A tryptophan on a strand is the most distinctive residue at this site on the small ribosomal subunit protein bS6 from Bacteria. Around it lie acidic and basic side chains, a tyrosine, and a strand edge that mixes arginines with greasy residues. The binder was a 64-residue minibinder built from helices. Its structures were modelled, and each change in binding reported here is a prediction, not a measurement.

Target sequence: MLREYDFTIITKGDLVESEHHKVLQGYENLMTIKGGEILKRDDWGSKRLAYPIGKSFRGNYVNYDFVGAPDSVAEMERLMRIDDNVLRYLVVRMDEESDGAIDVSARKAELAKQDREAKEAEMKRRKE

Starting binder sequence: MYTEEEQIILDAIELVAESYQGQITERTFEVFRAYLKQLGIPDETIEEALELFREYLEAVNAAR

A model of the two together, with the target as the first chain:
């Protein structure tokens, strides 16, 4: 049964773009097997880490919202724990109803609405 | 010294705040709430923790 997840992955800040894309593509493939679907991808870019992780002071932050199979998520987490290019990750299950199928179209619309509202609020603060 | 439950909540505050870059948005709070729920924290305690989470985010942003 597919579940909804919020997923943040932080990769080494010194990865060249092709290597960064390759790392992300691997996890995106796992998100989409067994009928999974990426609902939203936000590239938050290179950010300073609150604490160095190993010798890294910057990370590349990407946030996903997706529907996926729980055992695929377990495999993603297993791989990320041993992946030298992944500094940190967080996967959080977002759906509260275990009985019903996720309405993907409704979830995409809500996520898009939240994104528009956040961007409008930021634009308003910058103009003031 | 914190209780085990209090330490779990404090660790979650730092983890989610780091993951979301300290952003104060509805989504950040939804993710935090969902995370504590999956850790088994009771709903009443989660509501208290949300207030602490907001205060933490505000403090981090004020120090910048």
């Amino acid at each position: 049964m597919l579940r909804e997840y919020d997923f943040t992955i932080i990769t080494k800040g010194d990865l060249v773009e092709s290597e960064h894309h390759k790392v992300l593509q691997g996890y995106e493939n796992l998100m989409t097997i067994k009928g999974g679907e990426i609902l939203k991808r936000d590239d938050w870019g290179s950010k300073r880490l609150a604490y160095p992780i190993g010798k890294s002071f910057r990370g590349n932050y990407v946030n996903y919202d997706f529907v996926g199979a729980p055992d695929s998520v377990a495999e993603m987490e297993r791989l990320m724990r041993i992946d030298d290019n992944v500094l940190r990750y967080l996967v959080v299950r977002m759906d509260e109803e275990s009985d019903g199928a996720i309405d993907v179209s409704a979830r995409k619309a809500e996520l898009a609405k939240q994104d528009r509202e956040a961007k409008e609020a930021e634009m308003k603060r910058r103009k003031e | 010294m914190y209780t085990e439950e209090e330490q779990i909540i404090l660790d979650a505050i730092e983890l989610v705040a780091e993951s979301y870059q300290g952003q104060i948005t509805e989504r950040t709070f939804e993710v935090f709430r969902a995370y504590l729920k999956q850790l088994g924290i009771p709903d009443e305690t989660i509501e208290e923790a949300l207030e602490l989470f907001r205060e933490y985010l505000e403090a981090v942003n004020a120090a910048r």

The tryptophan is the target's Trp44. In the starting model, the binder's Tyr20 packed on it and hydrogen-bonded to the target's Asp6 and Asn63. Binder Arg27 formed salt bridges with Asp6 and Asp65, while Val31 and Tyr35 lay against the greasy part of the target strand, Leu90 to Met94. Each design below was made from the best design so far.

### Design 1: arginine in place of Ser19 and Val31

The variant with arginine in place of both Ser19 and Val31 showed much poorer predicted binding, so neither substitution was kept. Ser19 had packed on the target's Thr8, and Val31 on Asp6, Val92 and Met94. With both arginines in, the model settled on no reliable placement, so their new contacts cannot be read. Putting a charge where Val31 met greasy side chains may have been costly, but the pair was not separated.

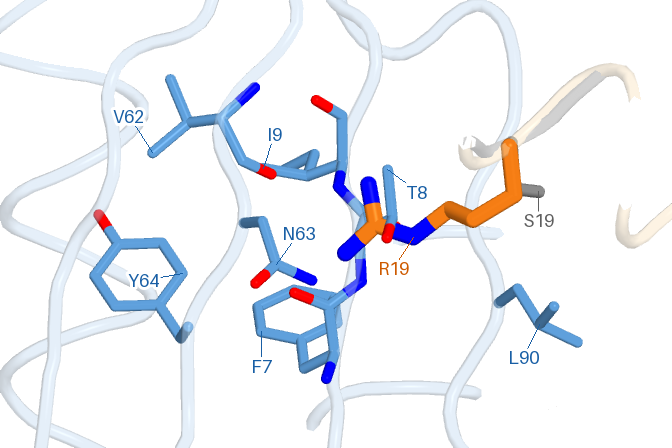
Arginine (orange) in place of Ser19 (gray), laid onto the earlier pose, near the target's Thr8, Asn63 and Leu90 (blue). Each close-up shows one of several predicted models, with close polar atoms joined by dashes; the text counts only contacts that most of the models share.

### Design 2: lysine in place of Leu15, histidine in place of Tyr20

Adding lysine in place of Leu15 and histidine in place of Tyr20 was predicted to make binding tighter, and both were carried forward. Lys15 still packed on the target's Leu90 but no longer on Arg88. His20 kept the hydrogen bond to Asp6 and the packing on Trp44, and gave up the bond to Asn63. Nearby, Gln23 now packed on Trp44, and the side chain of Gln21 hydrogen-bonded to the backbone of Arg48. With contacts both lost and gained, the cause remains open.

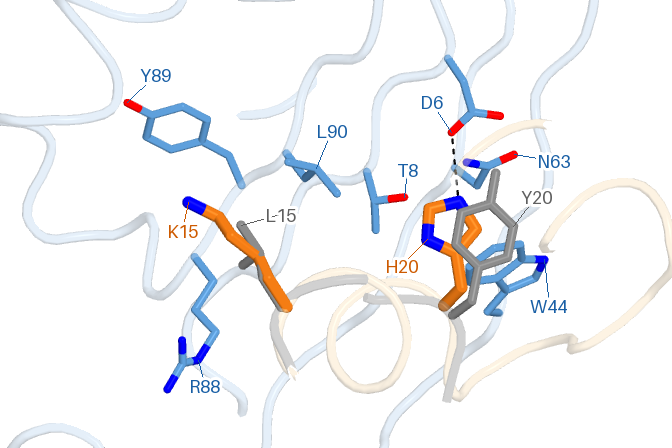
Histidine in place of Tyr20 and lysine in place of Leu15, near the target's Asp6, Trp44, Arg88 and Leu90.

### Design 3: lysine in place of Val16, serine in place of Gln21

Once lysine replaced Val16 and serine replaced Gln21, the binder was predicted to grip the target far more loosely than the best design so far, which stayed unchanged. Val16 had only grazed Leu90. Gln21 had done more: it packed on the target's Lys47 and Tyr61, and hydrogen-bonded to Tyr61 and to the backbone of Arg48. The new model gave no trustworthy placement. Serine is shorter and may not reach those partners, though Lys16 could share the blame.

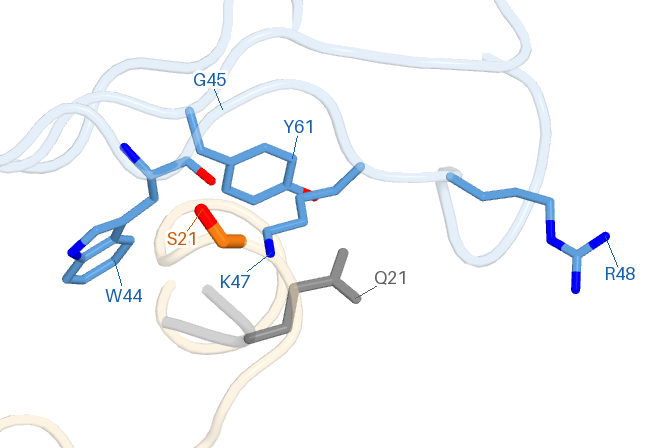
Serine in place of Gln21, laid onto the earlier pose, near the target's Trp44, Lys47, Arg48 and Tyr61.

### Design 4: tyrosine in place of Arg27

Swapped into the best design so far, tyrosine in place of Arg27 was predicted to impair binding severely, and arginine stayed. Arg27 had formed salt bridges with three target acids, Glu4, Asp6 and Asp65, despite having the like-charged Arg107 close by. No dependable pose emerged for the variant. This was a single substitution, so the predicted loss belongs to it; the likely reason is that tyrosine brings no positive charge to the acidic cluster.

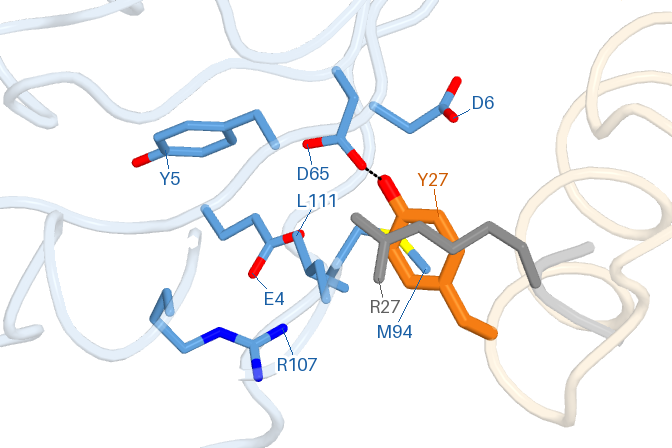
Tyrosine in place of Arg27, near the target's Glu4, Asp6, Asp65 and Arg107.

### Design 5: phenylalanine in place of Tyr35, tyrosine in place of Lys37

There was reason to expect that phenylalanine in place of Tyr35, together with tyrosine in place of Lys37, would make binding much weaker. Both were dropped. Tyr35 had packed on the target's Leu90 and Val92, and Lys37 had formed a salt bridge with Glu96. The variant's pose was too uncertain to show what replaced these contacts. Phenylalanine keeps the aromatic ring, and the loss of one salt bridge hardly accounts for so large a drop, so the result stays unexplained.

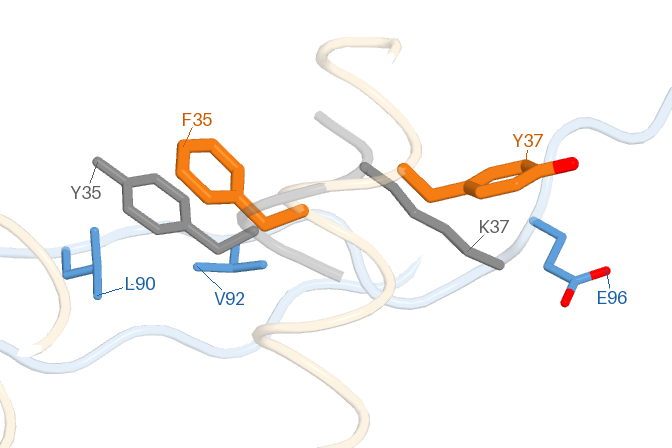
Phenylalanine in place of Tyr35 and tyrosine in place of Lys37, laid onto the earlier pose, near the target's Leu90, Val92 and Glu96.

### Design 6: glycine in place of Met1, leucine in place of Ser19

By the model's reckoning, the variant with glycine in place of Met1 and leucine in place of Ser19 was a stronger binder than the best design so far, and it took over that role. Residue 1 had no lasting contact with the target before or after. Leu19 kept the packing on Thr8 and Leu90 and added Ile10 and Tyr89. Gln21 lost its hydrogen bonds to Tyr61 and the Arg48 backbone but packed on Trp44. Leucine's larger greasy surface probably helped, although the two substitutions came together.

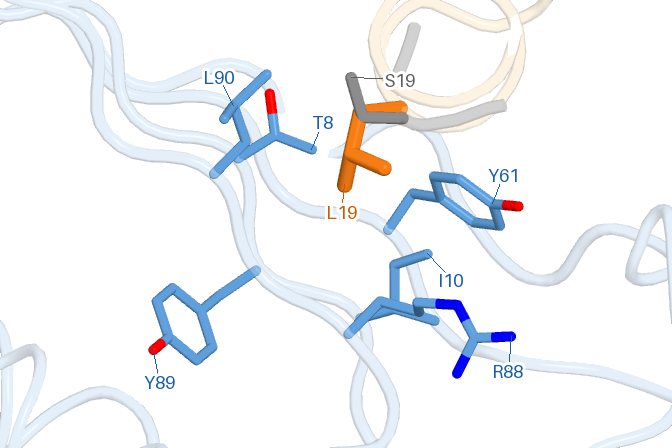
Leucine in place of Ser19, near the target's Thr8, Ile10, Tyr89 and Leu90.

### Design 7: asparagine in place of Arg27, valine in place of Glu30

The variant with asparagine in place of Arg27 and valine in place of Glu30 showed poorer predicted binding and was set aside. Arg27 had bridged to the target's Asp6 and Asp65; Asn27 kept only a hydrogen bond to Asp6. Val30 packed on Met94 where Glu30 had hydrogen-bonded to Gln114. Asparagine is neutral and cannot form salt bridges, which may explain the loss, as it may have for tyrosine at this position. The part played by Val30 is unknown.

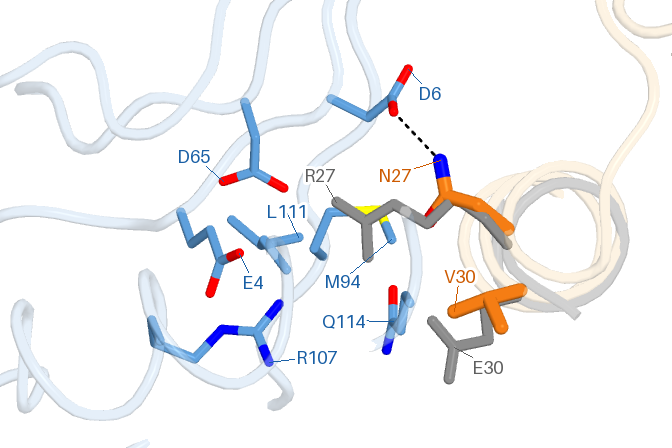
Asparagine in place of Arg27 and valine in place of Glu30, near the target's Asp6, Asp65, Met94 and Gln114.

### Design 8: isoleucine in place of Ala34

Adding isoleucine in place of Ala34 was predicted to make binding weaker, so alanine stayed. Ala34 had packed on the target's Met94. Ile34 kept that contact and added Val92, while Glu30 lost its hydrogen bond to Gln114. Gln21 regained its hydrogen bonds to Tyr61 and the Arg48 backbone. More local packing therefore did not bring a better prediction; the extra bulk may be poorly accommodated here.

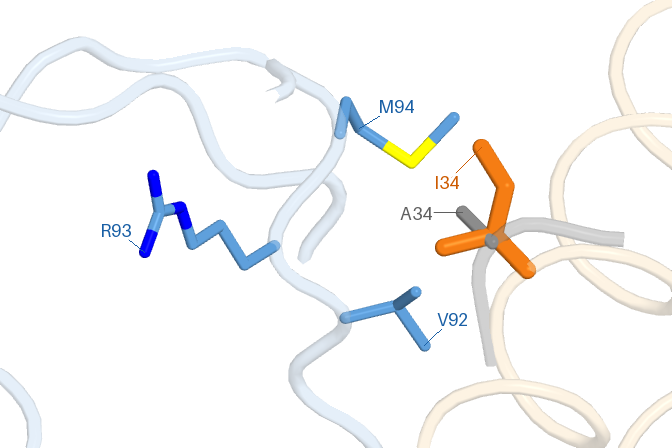
Isoleucine in place of Ala34, near the target's Val92, Arg93 and Met94.

### Design 9: serine in place of Glu18, lysine in place of Tyr35

Once serine replaced Glu18 and lysine replaced Tyr35, the binder was predicted to grip the target far more loosely than the best design so far. Neither was retained. Glu18 had packed on the target's Arg88 and formed a salt bridge with it; Ser18 only brushed Ala50 and Tyr61. Lys35 kept the packing on Val92 but lost Leu90. Serine has no charge to pair with Arg88, a plausible cost, but the whole pose shifted and the shares cannot be divided.

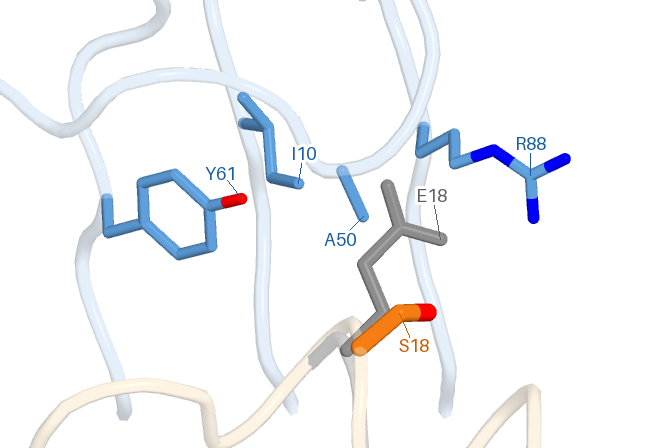
Serine in place of Glu18, near the target's Ala50, Tyr61 and Arg88.

### Design 10: tyrosine in place of Leu19, arginine in place of Lys37

Swapped into the best design so far, tyrosine in place of Leu19 and arginine in place of Lys37 were predicted to leave binding about the same, and they were not carried forward. Tyr19 kept all of leucine's contacts, with Thr8, Ile10, Tyr89 and Leu90, and added Arg88. Arg37 packed on Glu96 and formed a salt bridge with it, where Lys37 had been at the edge of reach. The added contacts brought no clear predicted gain.

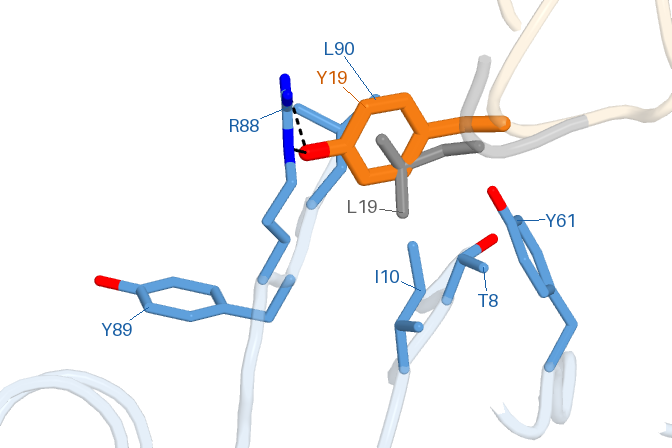
Tyrosine in place of Leu19, near the target's Thr8, Ile10, Arg88, Tyr89 and Leu90.

### Design 11: lysine in place of Glu55

There was reason to expect that lysine in place of Glu55 would make binding stronger, and the variant became the best design so far. Residue 55, on the third helix, had no steady contact with the target before or after. Elsewhere, Gln21 recovered its hydrogen bonds to Tyr61 and the Arg48 backbone, and Gln23 packed on Trp44, while His20 lost its hydrogen bond to Asp6. The contacts do not show how a reversed charge at a distant position would cause this.

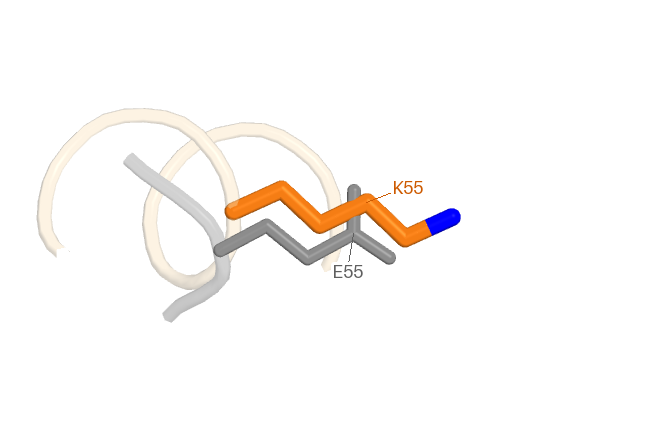
Lysine in place of Glu55, with no target residue close enough to be drawn.

### Design 12: alanine in place of Gly22, serine in place of Thr25

By the model's reckoning, the variant with alanine in place of Gly22 and serine in place of Thr25 was about as good a binder as the best design so far, which was left as it stood. Gly22 had only skimmed the target's Lys47; Ala22 packed on Trp44 and Tyr61. Ser25 came just within reach of Ala118, where Thr25 had touched nothing. These small additions at the loop made no clear predicted difference.

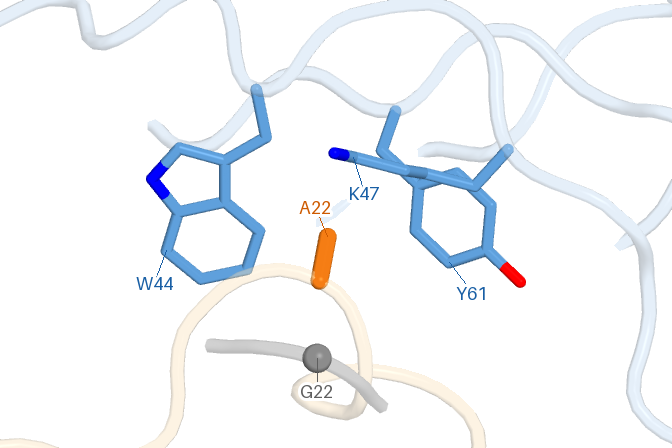
Alanine in place of Gly22, near the target's Trp44, Lys47 and Tyr61.

### Design 13: alanine in place of Gly22, leucine in place of Ala34

The variant with alanine in place of Gly22 and leucine in place of Ala34 showed poorer predicted binding, and both were discarded. Ala22 packed on the target's Trp44, Lys47 and Tyr61. Leu34 kept Met94 and added Glu96, but Arg27 lost its salt bridge with Glu4. Ala22 had looked harmless beside Ser25, so suspicion falls more on the bulkier residue at 34, without proof.

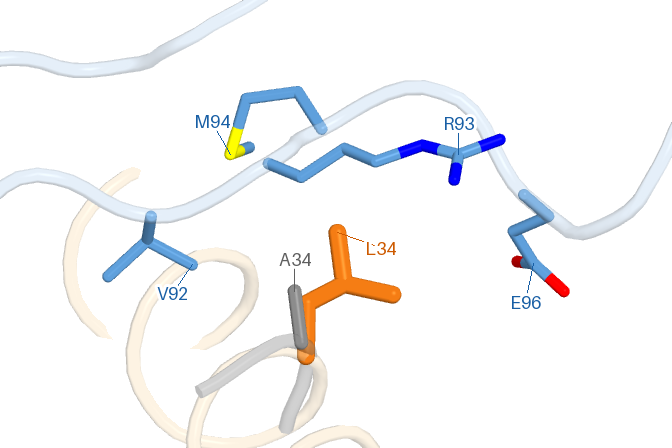
Leucine in place of Ala34, in the design with alanine at 22, near the target's Val92, Met94 and Glu96.

### Design 14: proline in place of Ile24, leucine in place of Ala34

Adding proline in place of Ile24 and leucine in place of Ala34 was predicted to make binding weaker, and neither was kept. Residue 24 had no steady target contact in either form. Leu34 packed on Met94, as alanine had. Gln23 lost its packing on Trp44, and Arg27 its salt bridge with Glu4. Leucine's bulk may again have been unwelcome, but proline's effect cannot be separated from it.

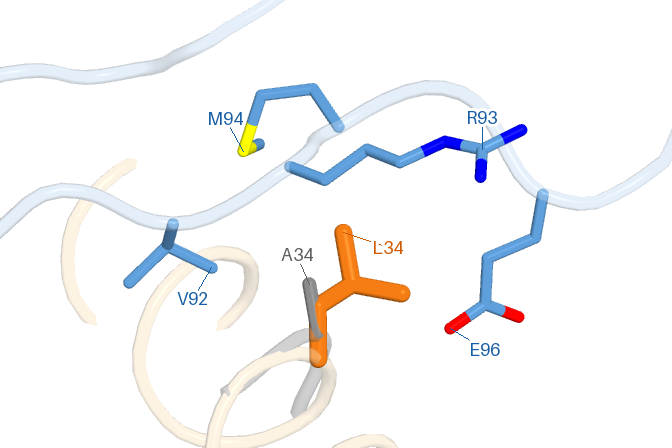
Leucine in place of Ala34, in the design with proline at 24, near the target's Val92, Arg93 and Met94.

### Design 15: glycine in place of Gln21, leucine in place of Ala34

Once glycine replaced Gln21 and leucine replaced Ala34, the binder was predicted to grip the target more loosely than the best design so far, so glutamine and alanine remained. Gln21 had packed on Tyr61 and hydrogen-bonded to it and to the Arg48 backbone; Gly21 held no steady contact. Leu34 touched Met94 and Glu96. Glycine has no side chain to replace what glutamine offered, a likely part of the loss.

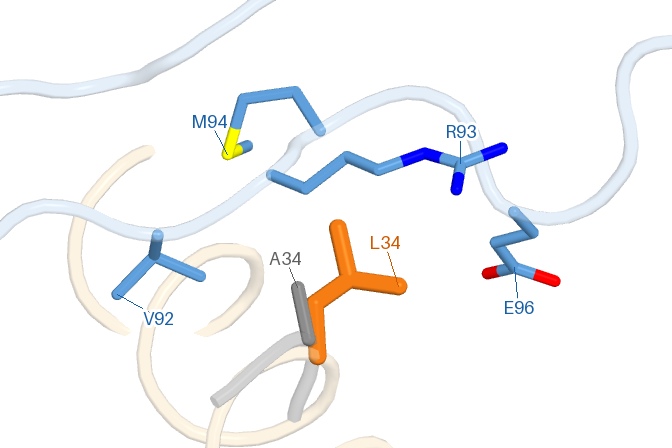
Leucine in place of Ala34, in the design with glycine at 21, near the target's Arg93, Met94 and Glu96.

### Design 16: glutamine in place of Glu18, alanine in place of Gln21

Swapped into the best design so far, glutamine in place of Glu18 and alanine in place of Gln21 were predicted to impair binding, and both were rejected. Gln18 still packed on the target's Arg88 but lost the salt bridge. Ala21 only skirted Tyr61 and made neither of the earlier hydrogen bonds. Losing charge at one position and polar reach at the other both fit the result, in unknown proportion.

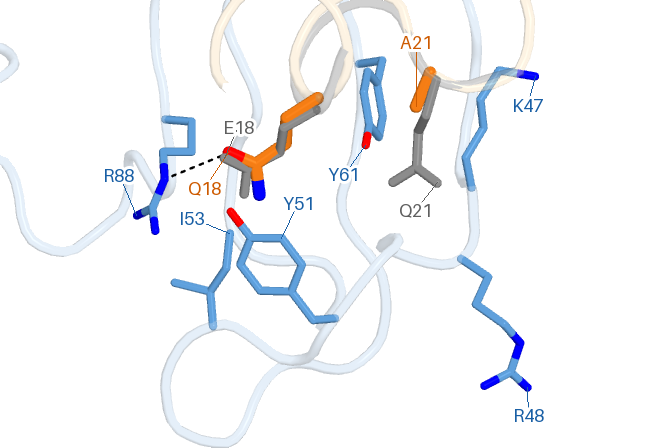
Glutamine in place of Glu18 and alanine in place of Gln21, near the target's Arg48, Tyr61 and Arg88.

### Design 17: valine in place of Leu19, glycine in place of Glu30

There was reason to expect that valine in place of Leu19 and glycine in place of Glu30 would make binding weaker, and the parent was retained. Leu19 had packed on the target's Thr8, Ile10, Arg88 and Tyr89; Val19 packed only on Thr8 and Leu90. Residue 30 had marginal contact in both forms. Valine's smaller side chain may cover less of the strands, though Gly30 may also have contributed.

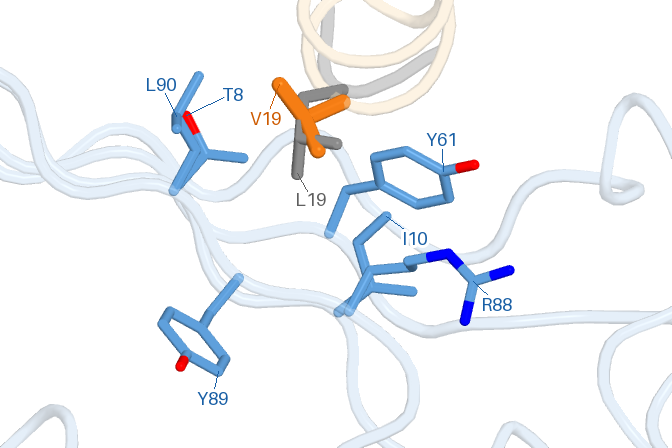
Valine in place of Leu19, near the target's Thr8, Ile10, Arg88, Tyr89 and Leu90.

### Design 18: isoleucine in place of Val60

By the model's reckoning, the variant with isoleucine in place of Val60 was a weaker binder than the best design so far, and valine stayed. Residue 60, on the third helix, had no steady contact with the target in either form. The only change at the interface was a gain, Leu19 packing on Leu90, so the contacts do not explain the prediction.

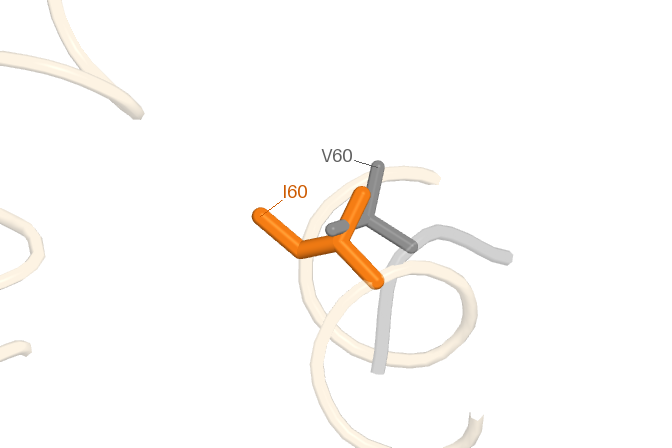
Isoleucine in place of Val60, with no target residue close enough to be drawn.

### The overall best design

The best design overall was the one with lysine in place of Glu55. It also carried Gly1, Lys15, Leu19 and His20, and was predicted to bind far better than the starting design.

Final binder sequence: GYTEEEQIILDAIEKVAELHQGQITERTFEVFRAYLKQLGIPDETIEEALELFRKYLEAVNAAR

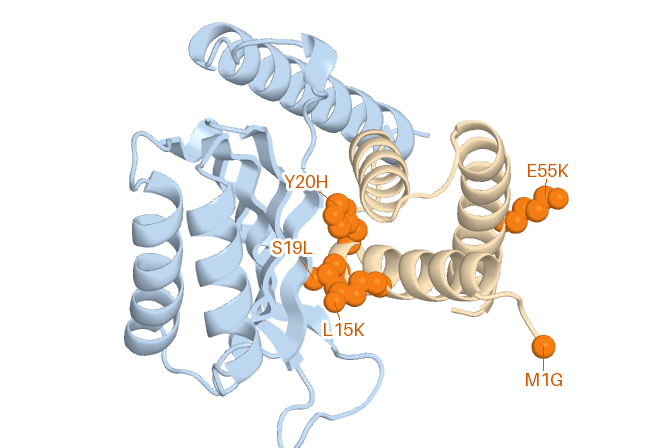
The whole final complex, target pale blue and binder pale orange, with side chains that differ from the start as orange spheres.

### What this target wants from a binder

The predictions favor a positive charge at binder position 27, facing the target's Glu4, Asp6 and Asp65. Tyrosine alone there was much worse, and asparagine was worse alongside a second substitution. They also favor an acid at position 18 to pair with Arg88; serine and glutamine both did worse, each in a pair.

At position 21, a long polar side chain suits Tyr61 and the Arg48 backbone. Serine, glycine and alanine all appeared in weaker designs, though never alone. At position 19, a sizeable greasy or aromatic residue fits against Thr8, Ile10 and Tyr89. Leucine came in with a predicted gain and tyrosine matched it, while arginine and valine sat in losing pairs.

Position 34 is best kept small: isoleucine alone weakened the prediction, and leucine did so in three different pairs. Val31 and Tyr35 face the greasy stretch around Leu90, Val92 and Met94, and charged replacements there came with large predicted losses, again in pairs. His20 packs on Trp44 and Lys15 on Leu90, but they arrived together, so their separate worth is unknown.

More contact did not reliably mean a better prediction. Positions 55 and 60 also shifted the outcome without touching the target, so residues away from the interface deserve testing too.